# Designing a minibinder against KapB

The target is the kinase-associated protein KapB from Bacilli: MAEFEKGALVKAHYKTGIYVGEVVEDRNRFYLVKILAVDKHPMQGDLHNPGQTEDVFFHQRKALSFNEKANVQKEAVHPFEEDTVPDYEASLKQAVEKLKTKLTRRETEFNQNAKQQLEDLESQYFKS

The starting binder, a minibinder of 63 residues, is: QEEEEEDEEEEEIAKLLAEIIFMLSDLLDIIEDVDEEAAEILYDAYRALMKIYWRREEEEEEQ

Backbone model:
Amino acid sequence: MAEFEKGALVKAHYKTGIYVGEVVEDRNRFYLVKILAVDKHPMQGDLHNPGQTEDVFFHQRKALSFNEKANVQKEAVHPFEEDTVPDYEASLKQAVEKLKTKLTRRETEFNQNAKQQLEDLESQYFKS
Amino acid sequence: QEEEEEDEEEEEIAKLLAEIIFMLSDLLDIIEDVDEEAAEILYDAYRALMKIYWRREEEEEEQ
Repeated sequence: MAEFEKGALVKAHYKTGIYVGEVVEDRNRFYLVKILAVDKHPMQGDLHNPGQTEDVFFHQRKALSFNEKANVQKEAVHPFEEDTVPDYEASLKQAVEKLKTKLTRRETEFNQNAKQQLEDLESQYFKS
Repeated sequence: QEEEEEDEEEEEIAKLLAEIIFMLSDLLDIIEDVDEEAAEILYDAYRALMKIYWRREEEEEEQ
């Protein structure tokens, strides 16, 4: 069970994404973490089994933004053991590409839908 | 009392799941370039654990 001081660089697991961030505050069961980079892009799609299907379509999950602060459960925070924090925009682009690669390996309905959502997000992230 | 013990057990489960998820995340980064078949199997496990972890946490927050 690792404990982190204010200012520590960490990996934080938050709502199916993994981020590089900085601990800003200790809040009892949580750390307030400022997001600096994206390590793994959030999964796309519903988290529940089919028996809890709702009218809502396949869930789209946006990555947290640069400098966004998130309340992260302490058990979901690990040391960041690399020398440098990646550039946020580069890390986001790489995280999107890595997830697309994983979703392309097999042609399942889930992977096709998740890929479609990720491609829509990609246009939002990098369009201007 | 019993609610507190159940909360502690659920927290321990969440701690273990989070640790396993981080380990799988690290392993996937390494194994993807070495053994694509193993990477695919491990990614399926990673996805399943992520669903279990975040589905559980979402249910708690909605209460």

Two binder helices lie against a site of mixed chemistry. The target offers the rings of His13 and His78, hydrophobic surface at Met43, Leu47 and Phe110, and positive charges at Lys40, Lys102, Arg105 and Arg106. All structures and outcomes here are computed by a structural model, so they are plausible predictions that no measurement has verified.

## Design 1: Y43E

Problem: Binder Tyr43, in the second helix, rests against target Lys102. What happens when a negative charge replaces the ring?

Solution: Predicted affinity is about the same. Glu43 forms a salt bridge with Lys102, which may simply compensate for the lost packing. The replacement is not kept.

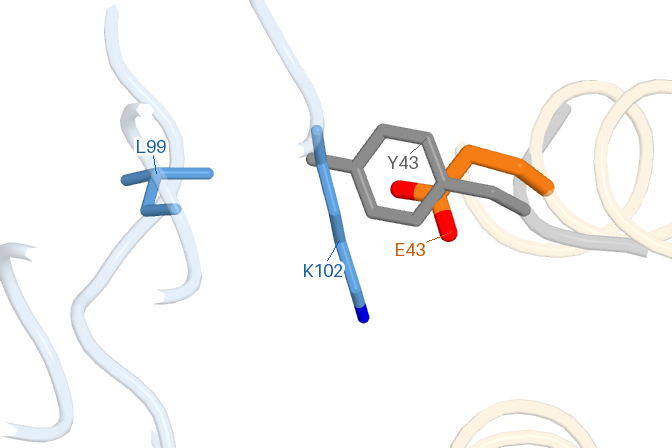
Y43E beside target Leu99 and Lys102, with the old side chain gray, the new one orange and target residues blue. Each close-up shows one of several predicted models, with close polar atoms joined by dashes; a bond that most other predictions lack is treated as absent in the text.

## Design 2: D44S/E57D

Problem: In the binder's second helix, Asp44 forms a salt bridge with target Arg106, and Glu57 hydrogen-bonds to target Gln73. What follows from making both smaller?

Solution: This is a poorer predicted binder than the start, and the model cannot place it reliably. Serine lacks the charge and aspartate has less reach, so either replacement could be responsible.

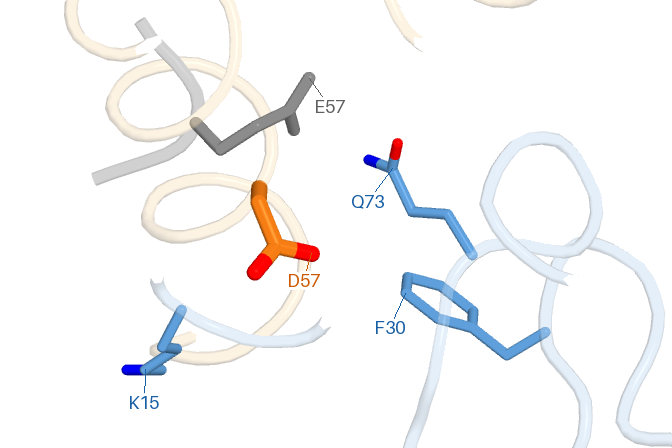
E57D with target Lys15, Phe30 and Gln73.

## Design 3: I21R

Problem: Binder Ile21, in the first helix, lies against target His13. How does arginine fare here?

Solution: Predicted affinity decreases, and no dependable bound arrangement emerges. A long, charged side chain is probably a poor substitute for compact hydrophobic contact with the histidine ring.

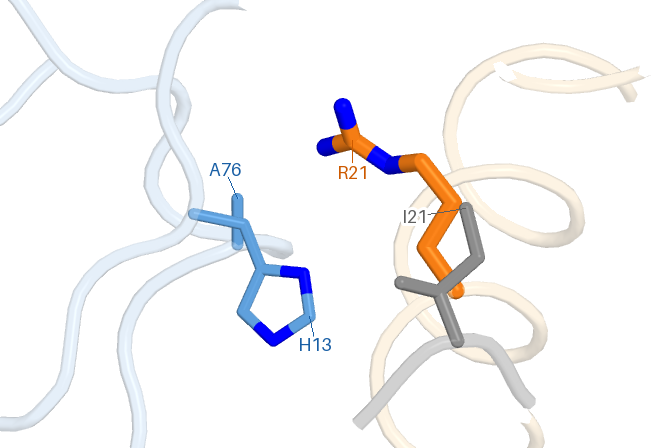
I21R with target His13 and Ala76.

## Design 4: E58I/E59F

Problem: Late in the binder's second helix, Glu58 grazes target Leu47 and His48, while Glu59 has no lasting partner. What do two hydrophobic residues do?

Solution: The modelled interface is about as good as before, and neither is kept. Ile58 only brushes His48 and Phe59 finds no stable contact, so both seem too peripheral to bury much surface.

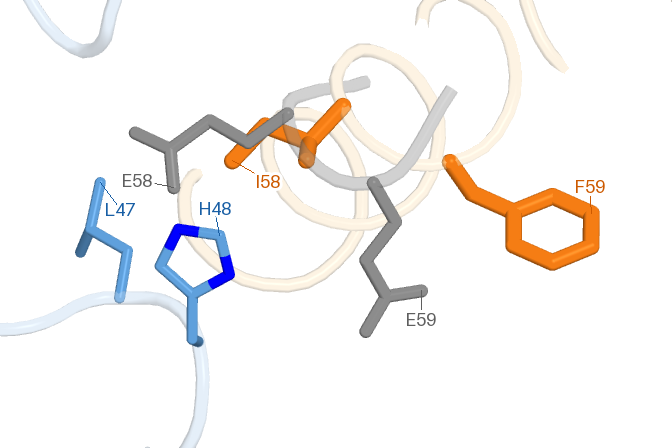
E58I/E59F with target Leu47 and His48.

## Design 5: E40K

Problem: Binder Glu40, in the second helix, touches target Arg105 and pairs with the charge of Arg106. What does reversing its charge do?

Solution: The design is less likely to bind, by the model, and its placement is uncertain. Repulsion between the lysine and the two arginines is the likely cause.

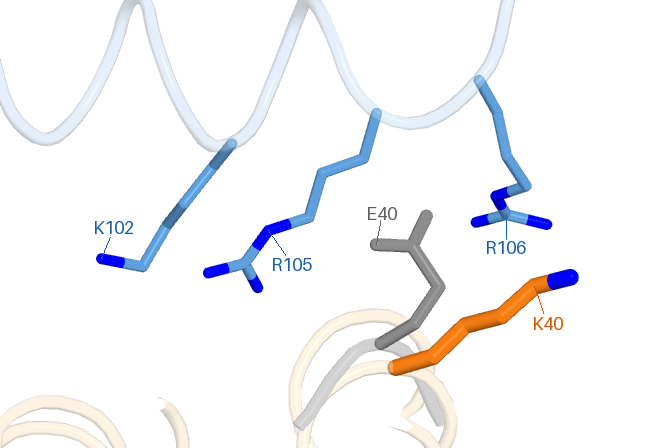
E40K, laid onto the earlier design's pose, with target Lys102, Arg105 and Arg106.

## Design 6: Y43E/E57Q

Problem: Binder Tyr43 contacts target Lys102, and binder Glu57 hydrogen-bonds to target Gln73. What if the first gains a charge and the second loses one?

Solution: Predicted affinity holds roughly level, so the start remains the best design so far. Glu43 again pairs with Lys102, while Gln57 hardly meets Gln73, suggesting that this hydrogen bond is dispensable here.

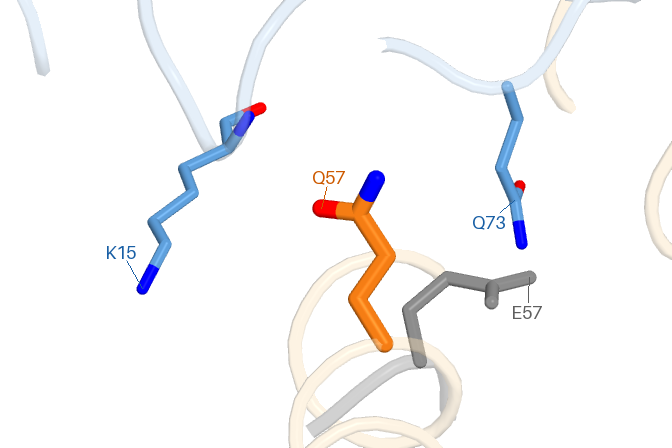
E57Q with target Lys15 and Gln73.

## Design 7: D44A

Problem: Binder Asp44 pairs with target Arg106. What is the effect of trimming it to alanine, with nothing else changed?

Solution: Predicted affinity is lower, and the model finds no trustworthy complex. The acidic group appears to matter, which could also account for design 2.

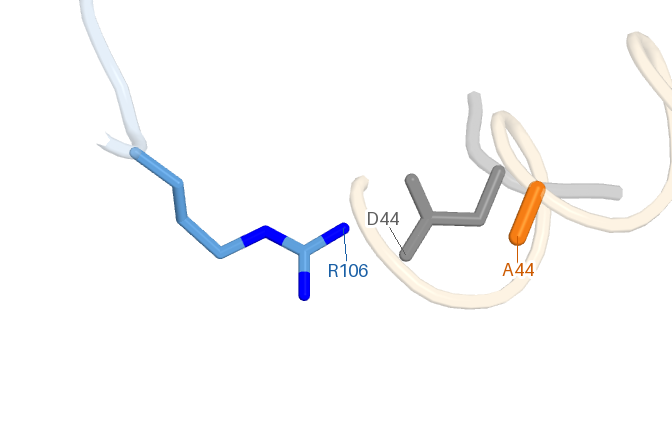
D44A with target Arg106.

## Design 8: S25L/Y53I

Problem: Ser25, in the binder's first helix, touches target Lys40. Tyr53, in the second, lies on target His13 and hydrogen-bonds to Gln73. How do branched hydrophobic residues compare?

Solution: They give a poorer predicted binder with no well-defined position on the target. Leucine may crowd Lys40, or isoleucine may fail to replace the tyrosine's ring and hydroxyl. The two effects cannot be separated.

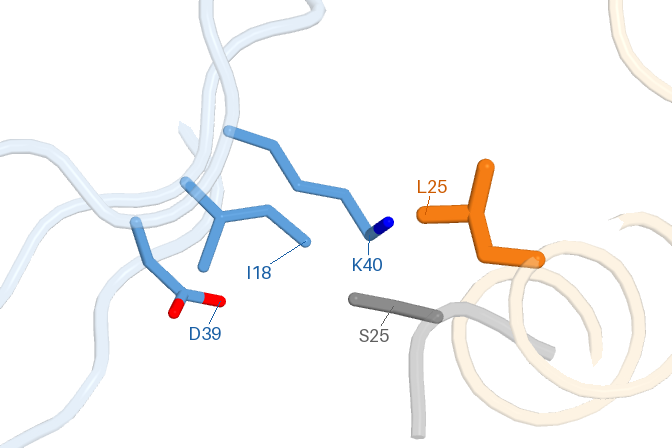
S25L with target Ile18, Asp39 and Lys40.

## Design 9: A18S

Problem: Binder Ala18, in the first helix, makes only glancing contact with target Glu75 and Ala76. What does adding a hydroxyl do?

Solution: The modelled interface improves greatly, and this becomes the best design so far. Ser18 sits against target His13 and hydrogen-bonds both to it and to the backbone of Glu75. Serine probably suits this spot because it satisfies nearby polar groups while adding little bulk.

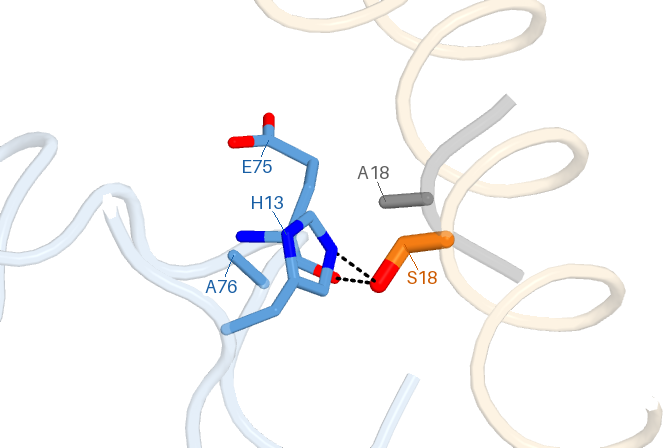
A18S with target His13, Glu75 and Ala76.

## Design 10: A14G/Y53R

Problem: With Ser18 in place, Ala14 of the binder's first helix touches target Glu75, and binder Tyr53 still engages target His13 and Gln73. What do glycine and arginine bring?

Solution: Predicted affinity is far lower, and no reliable binding mode remains. Glycine may loosen the helix, and arginine may fit His13 less well than an aromatic ring does. As in design 8, the Tyr53 replacement is not isolated.

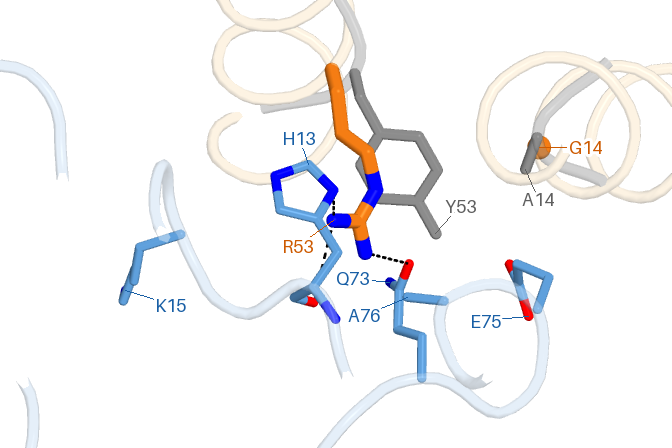
A14G/Y53R with target His13, Gln73 and Glu75.

## Design 11: F22M

Problem: Binder Phe22, in the first helix, contacts target Lys11, Ala12, His13, Ala76 and His78. How does flexible methionine perform in its place?

Solution: The modelled interface deteriorates. Met22 keeps Lys11 and His78 and reaches target Ile18, but gives up the other three. Binder Ser18 also loses its bond to the target's Glu75 backbone, so in this setting the ring may help position its neighbour.

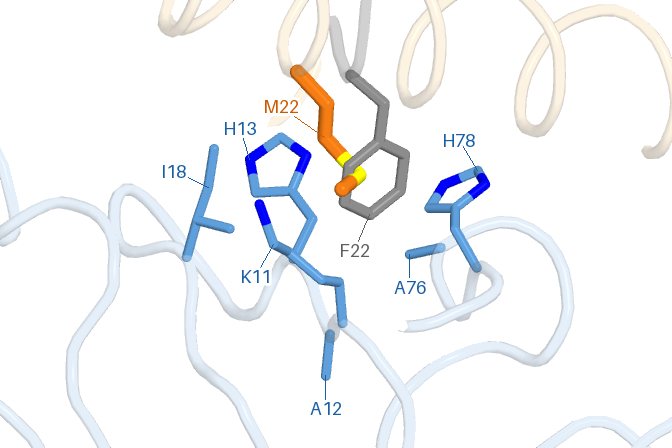
F22M with target Lys11, His13, Ile18 and His78.

## Design 12: D44L/Y46H

Problem: In the binder's second helix, Asp44 now only skims target Arg106, while Tyr46 rests on target Ile18 and Lys40. What happens with leucine and histidine?

Solution: The result is a much poorer predicted binder, which the model cannot dock with confidence. Every design lacking Asp44 fares worse, though its faint contact here explains little. The smaller, polar histidine may also cover Ile18 less well.

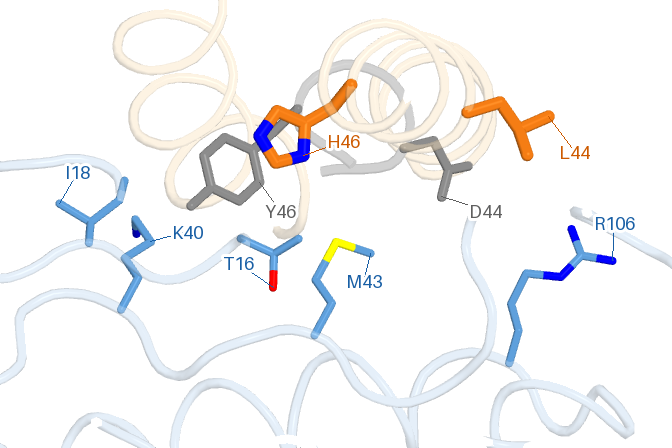
D44L/Y46H with target Ile18, Lys40, Met43 and Arg106.

## Design 13: K51F

Problem: Binder Lys51, in the second helix, lies against target Leu47. What does an aromatic ring do there?

Solution: Predicted affinity increases, and K51F joins A18S in the best design so far. Phe51 has the same partner, so the contacts alone do not explain the gain. A nonpolar ring plausibly suits leucine better than a charged side chain does.

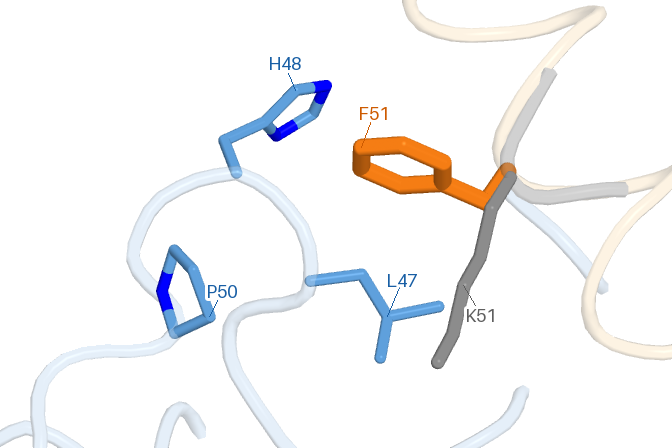
K51F with target Leu47, His48 and Pro50.

## Design 14: F22M/W54Q

Problem: Binder Phe22 retains its contacts around target His13 and His78. Binder Trp54, in the second helix, covers target Lys15, Thr16 and Arg61. What comes of replacing both aromatics?

Solution: This is a better predicted binder, and both replacements are carried forward. Met22 touches target Lys11, His13, Ile18 and His78, while Gln54 keeps Lys15 and Thr16. Binder Ser18 gains a hydrogen bond to His78. Since F22M alone is unfavorable in design 11, its effect may depend on Gln54 or Phe51, or glutamine may suit its polar surroundings enough to outweigh a cost.

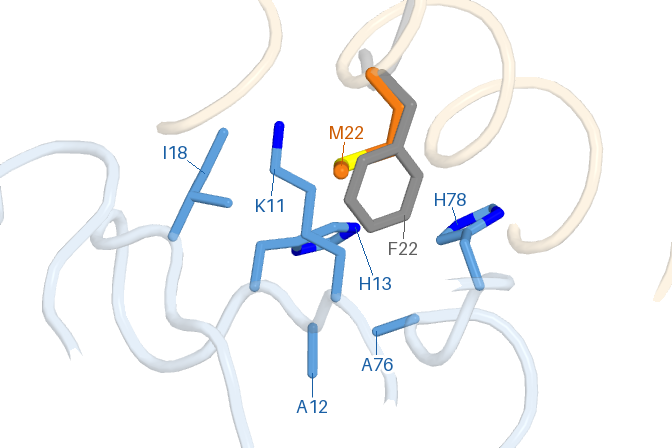
F22M with target Lys11, His13, Ile18 and His78.

## Design 15: D33E/Y43F

Problem: Binder Asp33, in the first helix, has no persistent target contact, and binder Tyr43 leans on target Lys102. What if the acid is lengthened and the tyrosine loses its hydroxyl?

Solution: Predicted affinity is essentially unchanged, and neither replacement is kept. Glu33 still lacks a partner. Phe43 adds target Met43 and Leu99, but binder Met50 loses touch with that same methionine, perhaps offsetting the gain.

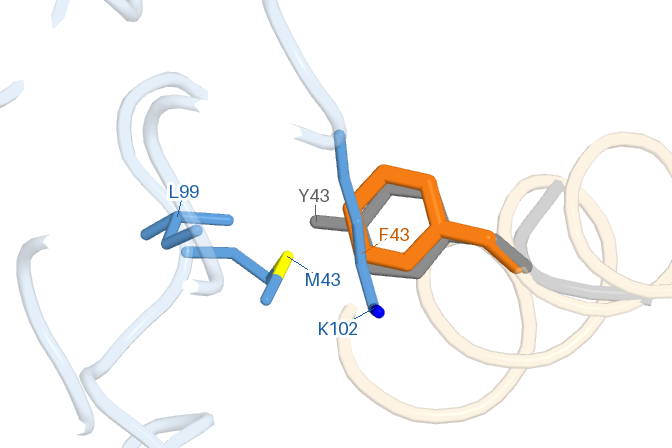
Y43F with target Met43, Leu99 and Lys102.

## Design 16: Y43F/Y46F

Problem: Binder Tyr43 meets target Lys102, and binder Tyr46 now rests on target Ile18 and Met43. What follows when both lose their hydroxyls?

Solution: Predicted affinity is higher, making this the best design so far. Phe43 again adds target Met43 and Leu99, while Phe46 keeps its partners and adds target Lys40. Plain rings probably suit this largely nonpolar surface. Design 15 hints that Y43F is not sufficient, but Y46F is never tested alone.

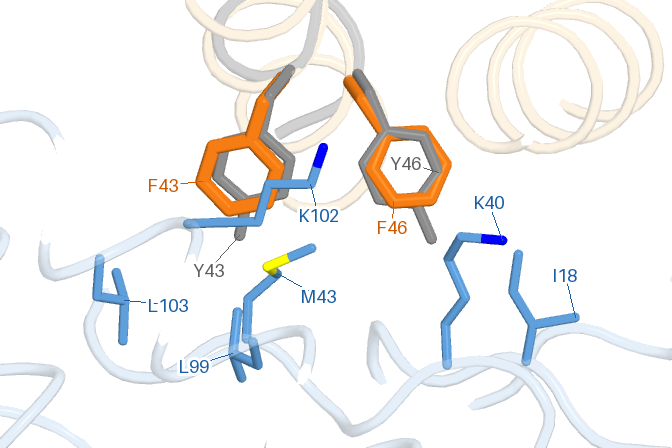
Y43F/Y46F with target Ile18, Lys40, Met43, Leu99 and Lys102.

## Design 17: E36G

Problem: Binder Glu36, early in the second helix, forms a salt bridge with target Arg105. What does removing its side chain do?

Solution: The design is about as likely to bind, by the model, and is not adopted. Gly36 makes no lasting contact, but binder Glu32 takes up a salt bridge with Arg105, which may compensate.

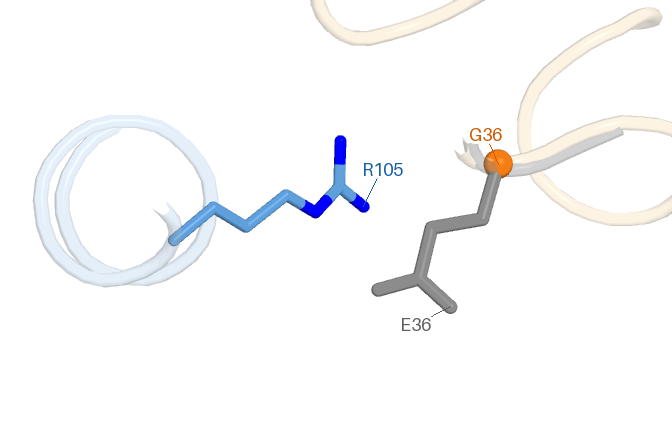
E36G with target Arg105.

## What KapB wants from a binder

The best design overall is design 16, which carries A18S/F22M/Y43F/Y46F/K51F/W54Q. It is a far better predicted binder than the start, and its interface is modelled with confidence.

Its sequence is: QEEEEEDEEEEEIAKLLSEIIMMLSDLLDIIEDVDEEAAEILFDAFRALMFIYQRREEEEEEQ

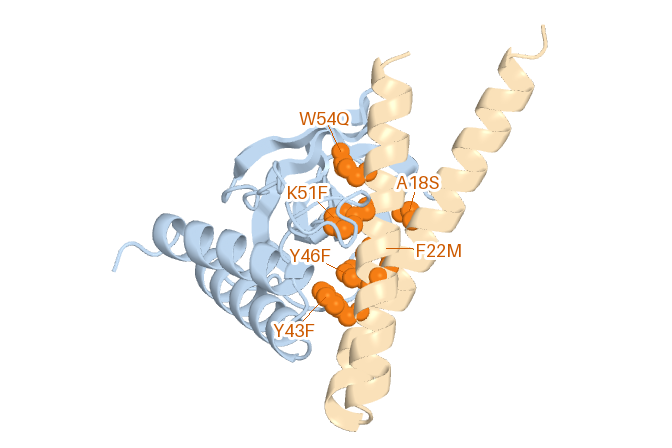
The whole final complex, with the target pale blue, the binder pale orange and side chains that differ from the start as orange spheres.

On the binder's first helix, the predictions favor a small hydrogen-bonding residue at position 18, where serine links target His13, His78 and the Glu75 backbone. Beside it they favor hydrophobic contact with His13, from isoleucine at 21 and, depending on context, phenylalanine or methionine at 22.

On the second helix, they favor phenylalanine at 51, which in the final complex reaches target Met43, Leu47 and Phe110, and phenylalanines together at 43 and 46. Acids at binder positions 40 and 44 suit target Arg105 and Arg106. Glutamine serves at 54, and keeping binder Ala14, Ser25 and Tyr53 is prudent, although these positions are changed only in paired replacements.

The predictions argue against arginine at 21, lysine at 40 and loss of the acid at 44. The replacements tried at the peripheral binder positions 33, 36, 58 and 59 appear to make little difference.